# Side-chain changes in a minibinder against a deoxynucleoside monophosphate kinase

The target, a deoxynucleoside monophosphate kinase from a Bacillota bacterium: MSSGCLIFIMGRQRAGKDTAADYLVNYYGFRKLPLAKPVYEIACRLFGMVGKERGLLIDIGTKMREIDIDVFPKAVWREAIGSVQDADRTLTLPPQTRIVVPDTRFPNEWEFFKQRGGLGIRVVASQRIRATRPGYDAEFESDPTETSLDDAPADVVITNEGTYGTFYDALDRFMTQQVGLKRAR

The starting binder, 64 residues long: MYKDLSEEQILYRIARGARYLLLYANGKYDFDFDASDFDKDNFSPDSLDPDDPIDKKIIKFLKR

Folding the sequences together gives this model.
Amino acid sequence: MSSGCLIFIMGRQRAGKDTAADYLVNYYGFRKLPLAKPVYEIACRLFGMVGKERGLLIDIGTKMREIDIDVFPKAVWREAIGSVQDADRTLTLPPQTRIVVPDTRFPNEWEFFKQRGGLGIRVVASQRIRATRPGYDAEFESDPTETSLDDAPADVVITNEGTYGTFYDALDRFMTQQVGLKRAR
Amino acid sequence: MYKDLSEEQILYRIARGARYLLLYANGKYDFDFDASDFDKDNFSPDSLDPDDPIDKKIIKFLKR
């Protein structure tokens, strides 16, 4: 019986992490669980944030990591395994559970998911190309939320500088050859 | 930060959110995180237990 699969995605802003995650959701039956979701909920519910305020989100996330550096991956893991009866004792996903984490940013998060059998995808594109894409913010290019995993190992590195078709072909090769999963359609 | 909040108020709200999330992560809550209401987890710094591993981290954070 096949165990569950956790894939976590690394890469600079606008490299294509969301595109990769959405492809896995749509064609491999993954559930997307962002690390940033609780930060967004705290910003909205406890701070009254209406629209995305990147500075506030970074400040909340930074201070929460000061309390417990693994607070966000622990929350993702708890949600991924689901069952409270087995939650604290489970270091592997339930069978057939497929989770993609689109926004891994720090070495402790990388280590947390690797220790639990996670597979890392690094999506790369040159800064020149990323800067042409909507939502690129030059102010944050040197921020630790963008740079802290530049040197981390990955199970696959996938370049996103050409067509969507070329990018998806590379994802399909990784999923078939290393992960062992077939496209659902 | 939000314009009407003092630094202490900001830190207390962050601590509330972090405590709730850590209790959830440790399996002490059955709530689906998406359905969670952070305001339901009543938080008072005076009620923190310095021997509890989660509360110890919160106390350390608030003492800065």
């Amino acid at each position: 019986m096949s165990s569950g699969c956790l894939i976590f995605i690394m890469g600079r802003q606008r490299a294509g992490k969301d595109t990769a995650a959405d492809y896995l959701v749509n064609y491999y039956g993954f559930r997307k669980l962002p690390l940033a979701k609780p930060v967004y909920e705290i910003a909205c519910r406890l701070f009254g944030m209406v629209g995305k305020e990147r500075g506030l989100l970074i400040d909340i996330g930074t201070k929460m990591r000061e309390i417990d550096i693994d607070v966000f991956p622990k929350a993702v893991w708890r949600e991924a395994i689901g069952s409270v009866q087995d939650a604290d004792r489970t270091l592997t996903l339930p069978p057939q559970t497929r989770i993609v984490v689109p926004d891994t940013r720090f070495p402790n998060e990388w280590e947390f998911f690797k220790q639990r059998g996670g597979l890392g995808i690094r999506v790369v594109a040159s800064q020149r190309i990323r800067a042409t894409r909507p939502g690129y913010d030059a102010e944050f290019e040197s921020d630790p939320t963008e740079t802290s995993l530049d040197d981390a190992p990955a199970d696959v590195v996938i370049t996103n500088e050409g067509t969507y078709g070329t990018f998806y072909d590379a994802l399909d090769r990784f999923m078939t050859q290393q992960v062992g999963l077939k496209r659902a359609r | 930060m939000y314009k009407d909040l003092s630094e202490e108020q900001i830190l207390y709200r962050i601590a509330r959110g972090a405590r709730y999330l850590l209790l959830y992560a440790n399996g002490k809550y059955d709530f689906d995180f998406d359905a969670s209401d952070f305001d339901k987890d009543n938080f008072s710094p005076d009620s923190l237990d310095p021997d509890d591993p989660i509360d110890k981290k919160i106390i350390k954070f608030l003492k800065r």

The site was largely helical. The binder's first helix lay across a nonpolar patch including target Phe47, Met64, Ile67 and Val71, bordered by charged residues such as Lys63, Glu66 and Arg78. However plausible, all structures and binding effects described here were computed, not measured. Each candidate was made from and compared with the template, the best binder up to that point.

## 1. Positions 15, 21, 37 and 38

Histidine in place of Ala15, isoleucine in place of Leu21, valine in place of Asp37 and aspartate in place of Phe38 were evaluated together, and the prediction was strongly unfavorable. No reliable binding pose emerged. Binder Phe38 had covered target Ile42 and Leu46, a nonpolar surface probably ill suited to aspartate, though no single change could be blamed.

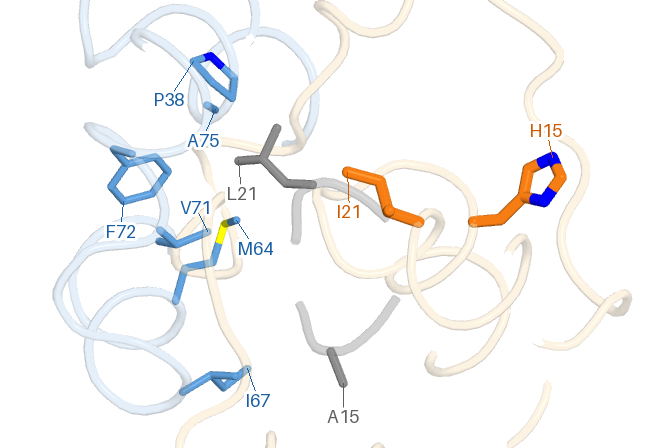
Ile21 and His15, overlaid on the template's pose near target Pro38, Ile67 and Val71, with old side chains gray, new ones orange and target residues blue. Only one of the repeated predictions is pictured each time, with dashes for its possible hydrogen bonds; the text follows the consensus of the predictions, so the two can differ.

## 2. Positions 5 and 24

Carrying glutamate in place of Leu5 and histidine in place of Tyr24, the binder was predicted to bind worse than the template. Position 5 lost its hold on target Phe47, which may have outweighed the hydrogen bonds that binder His24 made to target Arg78 and Glu79.

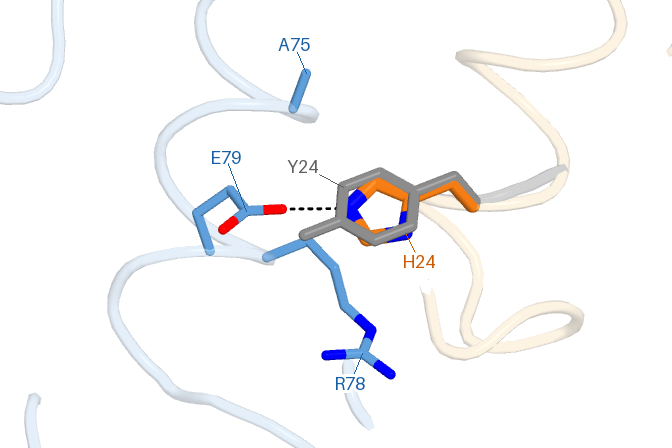
Histidine in place of Tyr24, near target Arg78 and Glu79.

## 3. Positions 31 and 37

For glutamate in place of both Phe31 and Asp37, the computed verdict was stabilizing for binding. Neither original residue had touched the target consistently. Binder Glu31 now hydrogen-bonded to target Arg78 through its backbone, perhaps reflecting a better-seated loop, while Glu37 stayed clear. This candidate became the template.

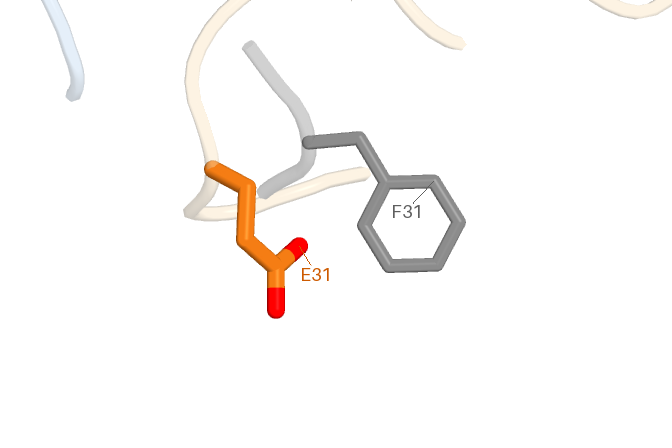
Glutamate in place of Phe31, with no target residue near enough to draw.

## 4. Positions 13, 22, 25 and 33

Phenylalanine in place of Arg13, tyrosine in place of both Leu22 and Ala25, and glutamate in place of Phe33 were expected to weaken binding greatly. The complex could not be modelled with confidence. Phenylalanine could not reproduce binder Arg13's hydrogen bond to the backbone of target Leu46, and the tyrosines may have crowded the interface.

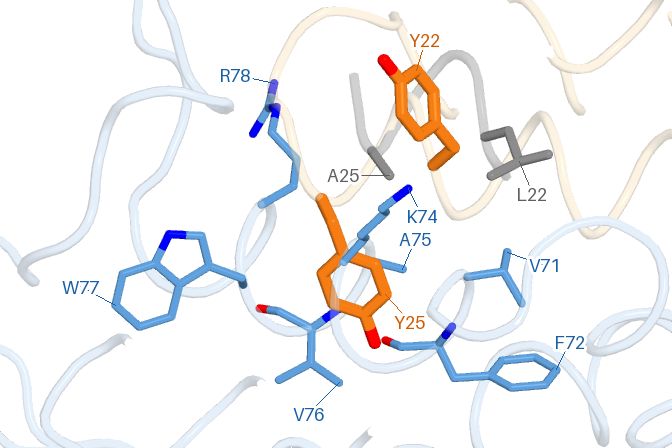
Tyr22 and Tyr25, overlaid on the template's pose near target Val71, Lys74 and Ala75.

## 5. Positions 21 and 22

With glutamate in place of Leu21 and valine in place of Leu22, the modelled complex was less stable. Binder Val22 kept leucine's partners, but Glu21 lost target Val71, Phe72 and Ala75 and approached the like-charged target Glu41. A carboxylate in this nonpolar pocket was the likelier cause.

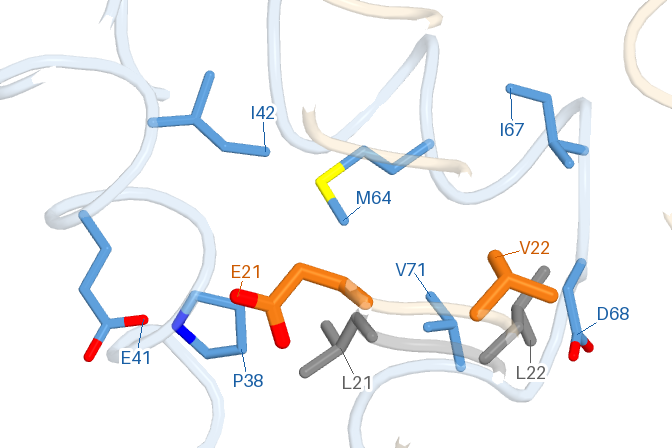
Glu21 and Val22 near target Pro38, Glu41, Met64 and Val71.

## 6. Positions 13, 15, 22 and 64

Relative to the template, methionine in place of both Arg13 and Ala15, valine in place of Leu22 and tyrosine in place of Arg64 were predicted to disfavor complex formation strongly. No dependable pose was found. Removing the arginines, which had bonded to target Leu46 and Glu66, plausibly contributed.

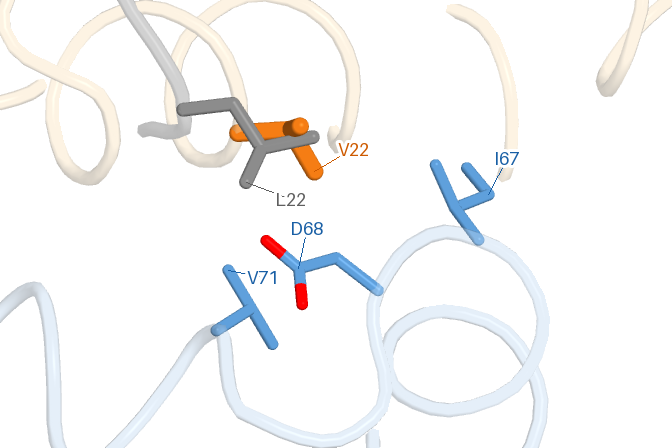
Valine in place of Leu22, near target Asp68 and Val71.

## 7. Positions 18 and 25

Aspartate in place of Ala18 and lysine in place of Ala25 drew a strongly unfavorable prediction. The binder's placement became uncertain. The alanines had rested against target Met64 and Lys74 respectively, so the changes may have buried one charge and set another beside its like.

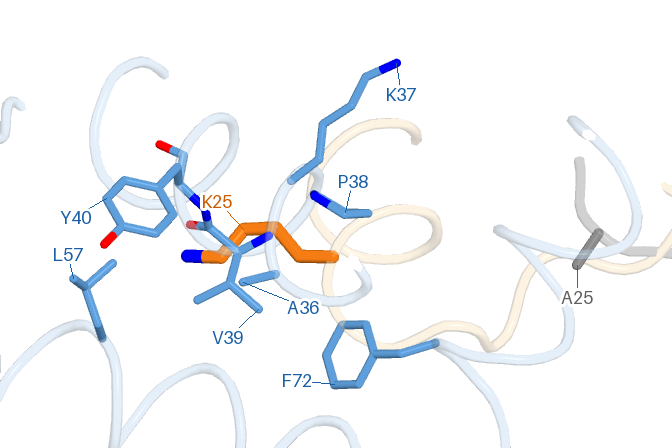
Lysine in place of Ala25, overlaid on the template's pose, with target Lys37, Pro38 and Phe72.

## 8. Positions 22 and 25

Carrying tyrosine in place of Leu22 and isoleucine in place of Ala25, the binder was expected to bind worse. Binder Tyr22 gained a hydrogen bond to target Asp68, and Ile25 reached target Ala75. However, binder Leu21 lost target Phe72, suggesting that the added bulk shifted the helix.

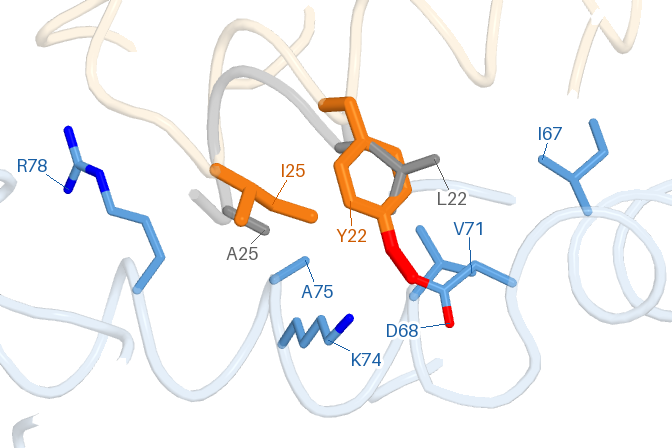
Tyr22 and Ile25 near target Asp68, Val71, Lys74 and Ala75.

## 9. Positions 2, 11, 17 and 26

For tryptophan in place of Tyr2, aspartate in place of Leu11, and alanine in place of both Gly17 and Asn26, the computed verdict was stabilizing. Binder Asp11 formed a salt bridge with target Lys63, where leucine had only packed. Ala17, more helix-friendly than glycine, settled against target Ile42. Trp2 kept tyrosine's partners, target Phe47 and Leu56, and Ala26 remained peripheral. Their separate contributions were unresolved, and all four entered the template.

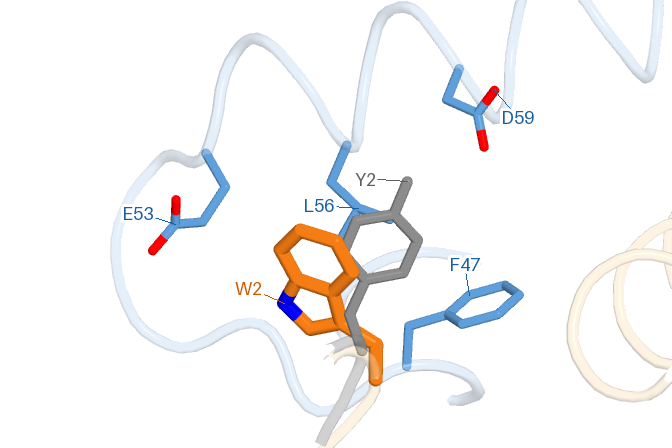
Tryptophan in place of Tyr2, near target Phe47 and Leu56.

## 10. Positions 18, 24, 26 and 61

Glycine in place of Ala18, histidine in place of Tyr24, glutamate in place of Ala26 and arginine in place of Phe61 were predicted to weaken binding. Binder Arg61 paired with target Glu66 but lay near the positive target Lys63, whose salt bridge to binder Asp11 disappeared. Gly18 only grazed target Met64 and Ile67, and His24 lacked tyrosine's contact with target Glu79.

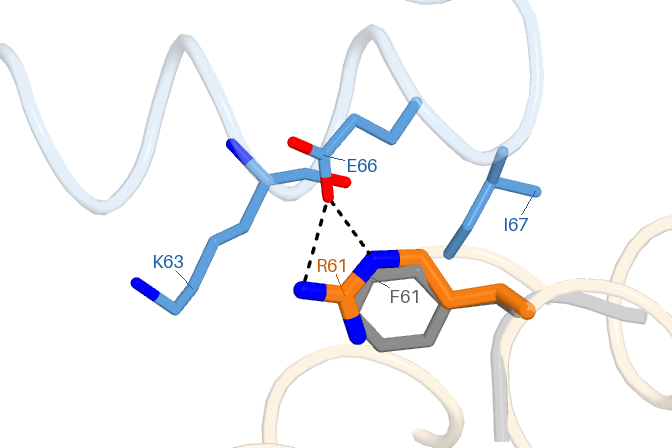
Arginine in place of Phe61, near target Lys63, Glu66 and Ile67.

## 11. Positions 20 and 24

Given glutamine in place of Tyr20 and glutamate in place of Tyr24, the complex was computed to be less stable. Position 20 made no lasting contact either way. Binder Tyr24 had lain against target Arg78 and Glu79, whereas glutamate merely brushed the arginine. Binder Leu21 also slipped off target Pro38 and Phe72.

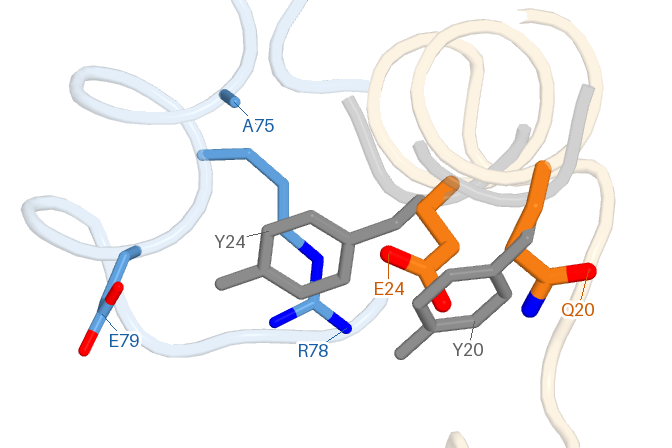
Glu24 and Gln20, with target Ala75, Arg78 and Glu79.

## 12. Positions 11, 14, 22 and 38

Leucine in place of Asp11, valine in place of both Ile14 and Leu22, and tyrosine in place of Phe38 strongly disfavored complex formation in the model. The salt bridge to target Lys63 vanished. The shorter valines lost reach, position 14 to target Phe47 and Ile60, and position 22 to target Asp68. Binder Tyr38 traded target Pro38 for Arg45. These losses probably accumulated.

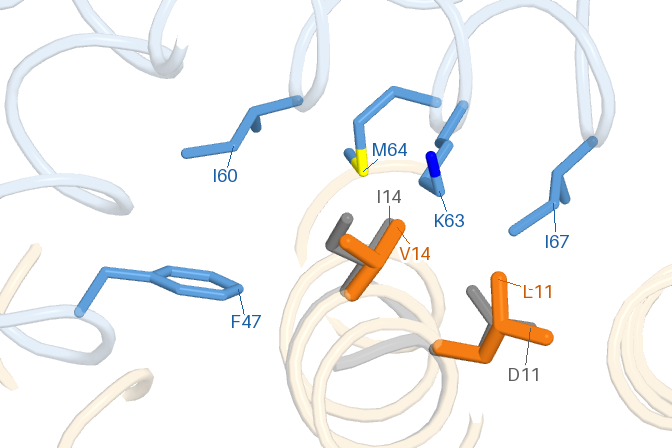
Val14 and Leu11, with target Phe47, Ile60, Lys63 and Met64.

## 13. Positions 24 and 59

Glutamate in place of Tyr24 and leucine in place of Ile59 were evaluated, and the prediction was unfavorable. Position 59 stayed off the interface. Binder Glu24 formed a salt bridge with target Arg78, but this apparently did not repay the loss of target Glu79 or binder Leu21's separation from target Pro38 and Phe72.

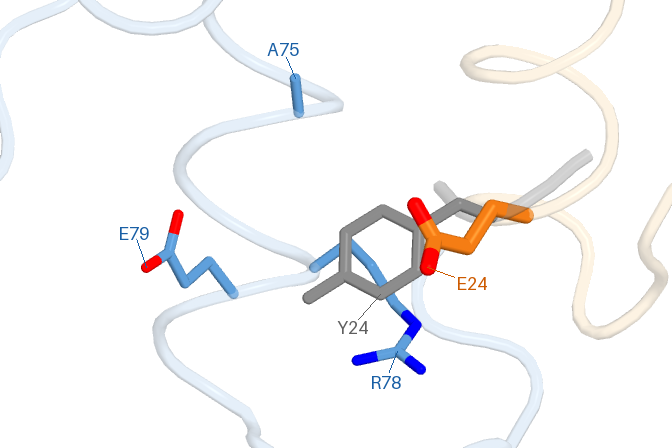
Glutamate in place of Tyr24, near target Arg78 and Glu79.

## 14. Positions 24 and 64

Carrying glutamate in place of Tyr24 and lysine in place of Arg64, the binder was predicted to bind worse. Lysine preserved the salt bridge to target Glu66. Binder Leu21 lost the same partners as in both earlier Glu24 candidates, suggesting that the tyrosine ring helped seat the helix.

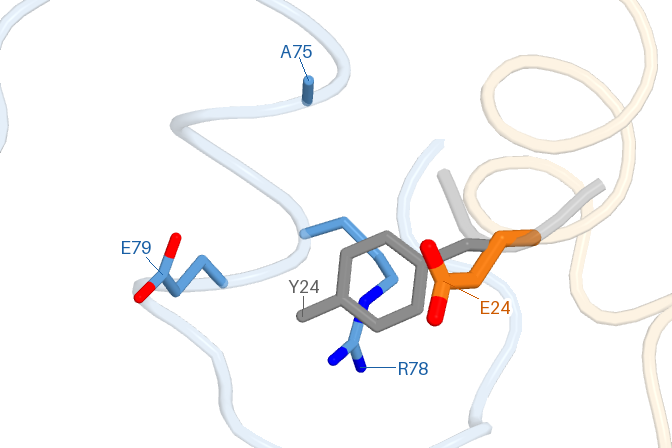
Glutamate in place of Tyr24, with target Ala75, Arg78 and Glu79.

## 15. Positions 13 and 22

For methionine in place of Arg13 and isoleucine in place of Leu22, the computed verdict was destabilizing. Binder Met13 packed against target Leu46 and Phe47 but could not donate arginine's hydrogen bond, a plausible cost. Ile22 kept leucine's partners, although binder Ile14 lost target Met64.

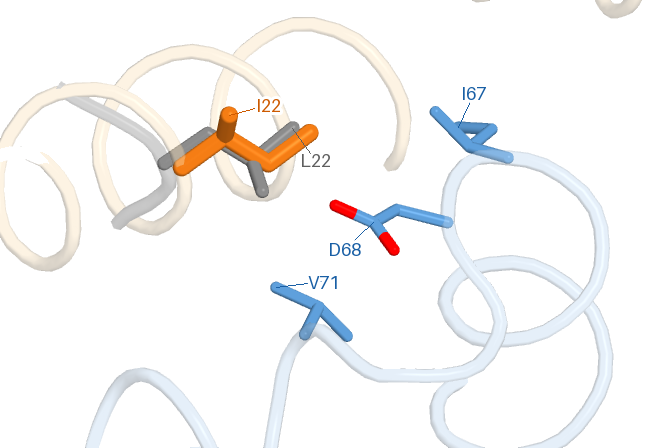
Isoleucine in place of Leu22, near target Asp68 and Val71.

## 16. Positions 8 and 47

Lysine in place of Glu8 and threonine in place of Ser47 were expected to leave binding about unchanged. Neither binder position engaged the target steadily before or after, which probably explained why a charge reversal was tolerated. The template was kept.

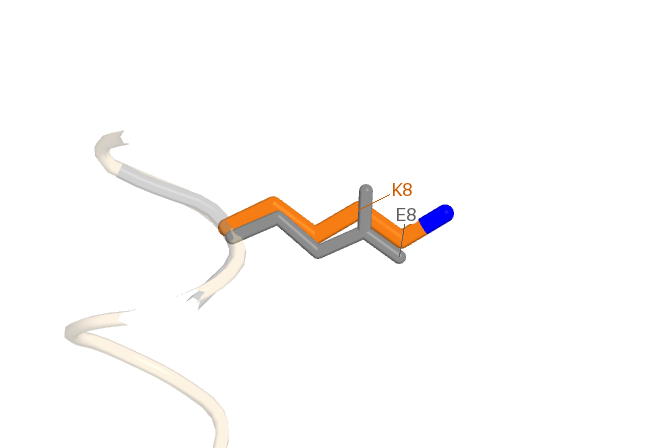
Lysine in place of Glu8, with no target residue near enough to draw.

## 17. Positions 5 and 30

With phenylalanine in place of Leu5 and asparagine in place of Asp30, the modelled complex was about as stable as before. Binder Phe5 preserved nonpolar packing against target Phe47, while Asn30 gave up a hydrogen bond to target Ser83. That bond seemed dispensable or compensated, and the template stood.

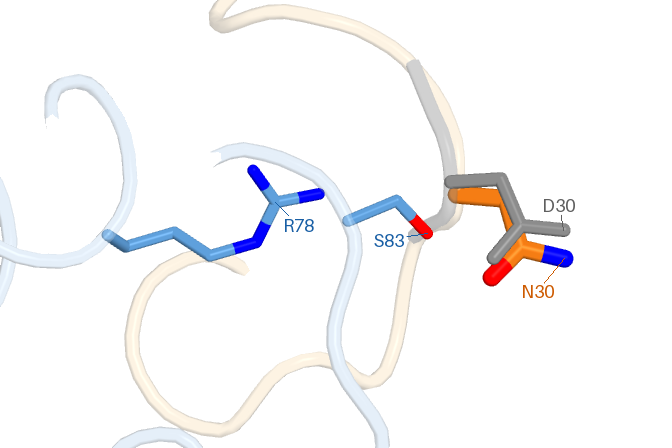
Asparagine in place of Asp30, near target Arg78 and Ser83.

## What the target wants from a binder

Candidate 9, which inherited the changes of candidate 3, was the best overall and was predicted to bind better than the starting design: MWKDLSEEQIDYRIARAARYLLLYAAGKYDEDFDASEFDKDNFSPDSLDPDDPIDKKIIKFLKR

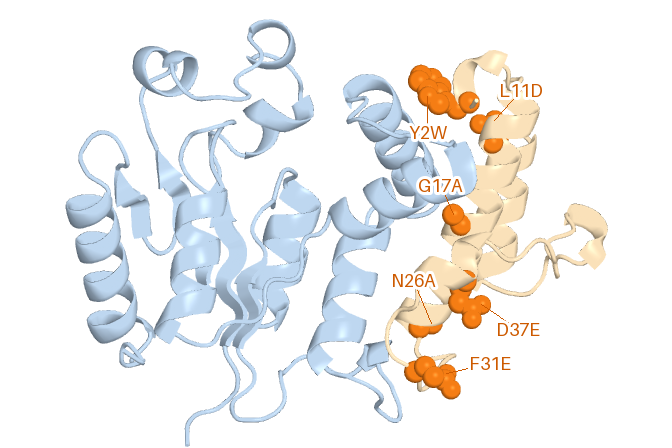
The final complex, with the target pale blue, the binder pale orange and side chains differing from the start as orange spheres.

Because changes always came in groups, the preferences at individual positions remain inferences. The predictions favored a nonpolar core: binder Trp2, Leu5, Ile10 and Ile14 around target Phe47, Leu21 against target Pro38, Val71 and Phe72, and Leu22 on target Val71. Alanine suited binder positions 17, 18 and 25, while aromatic rings at 24, 38 and 61 covered target Arg78, Ile42 and Ile67 respectively.

At the rim, they favored matched polar partners: binder Asp11 with target Lys63, Arg13 with the target Leu46 backbone, the Glu31 backbone with target Arg78, and a positive residue at 64 with target Glu66.

They disfavored charges at binder positions 18, 21 and 38, shortening Ile14, enlarging Ala25, and replacing Arg13, Leu22 or Tyr24. A new hydrogen bond or salt bridge did not improve predicted binding when the neighboring nonpolar packing loosened.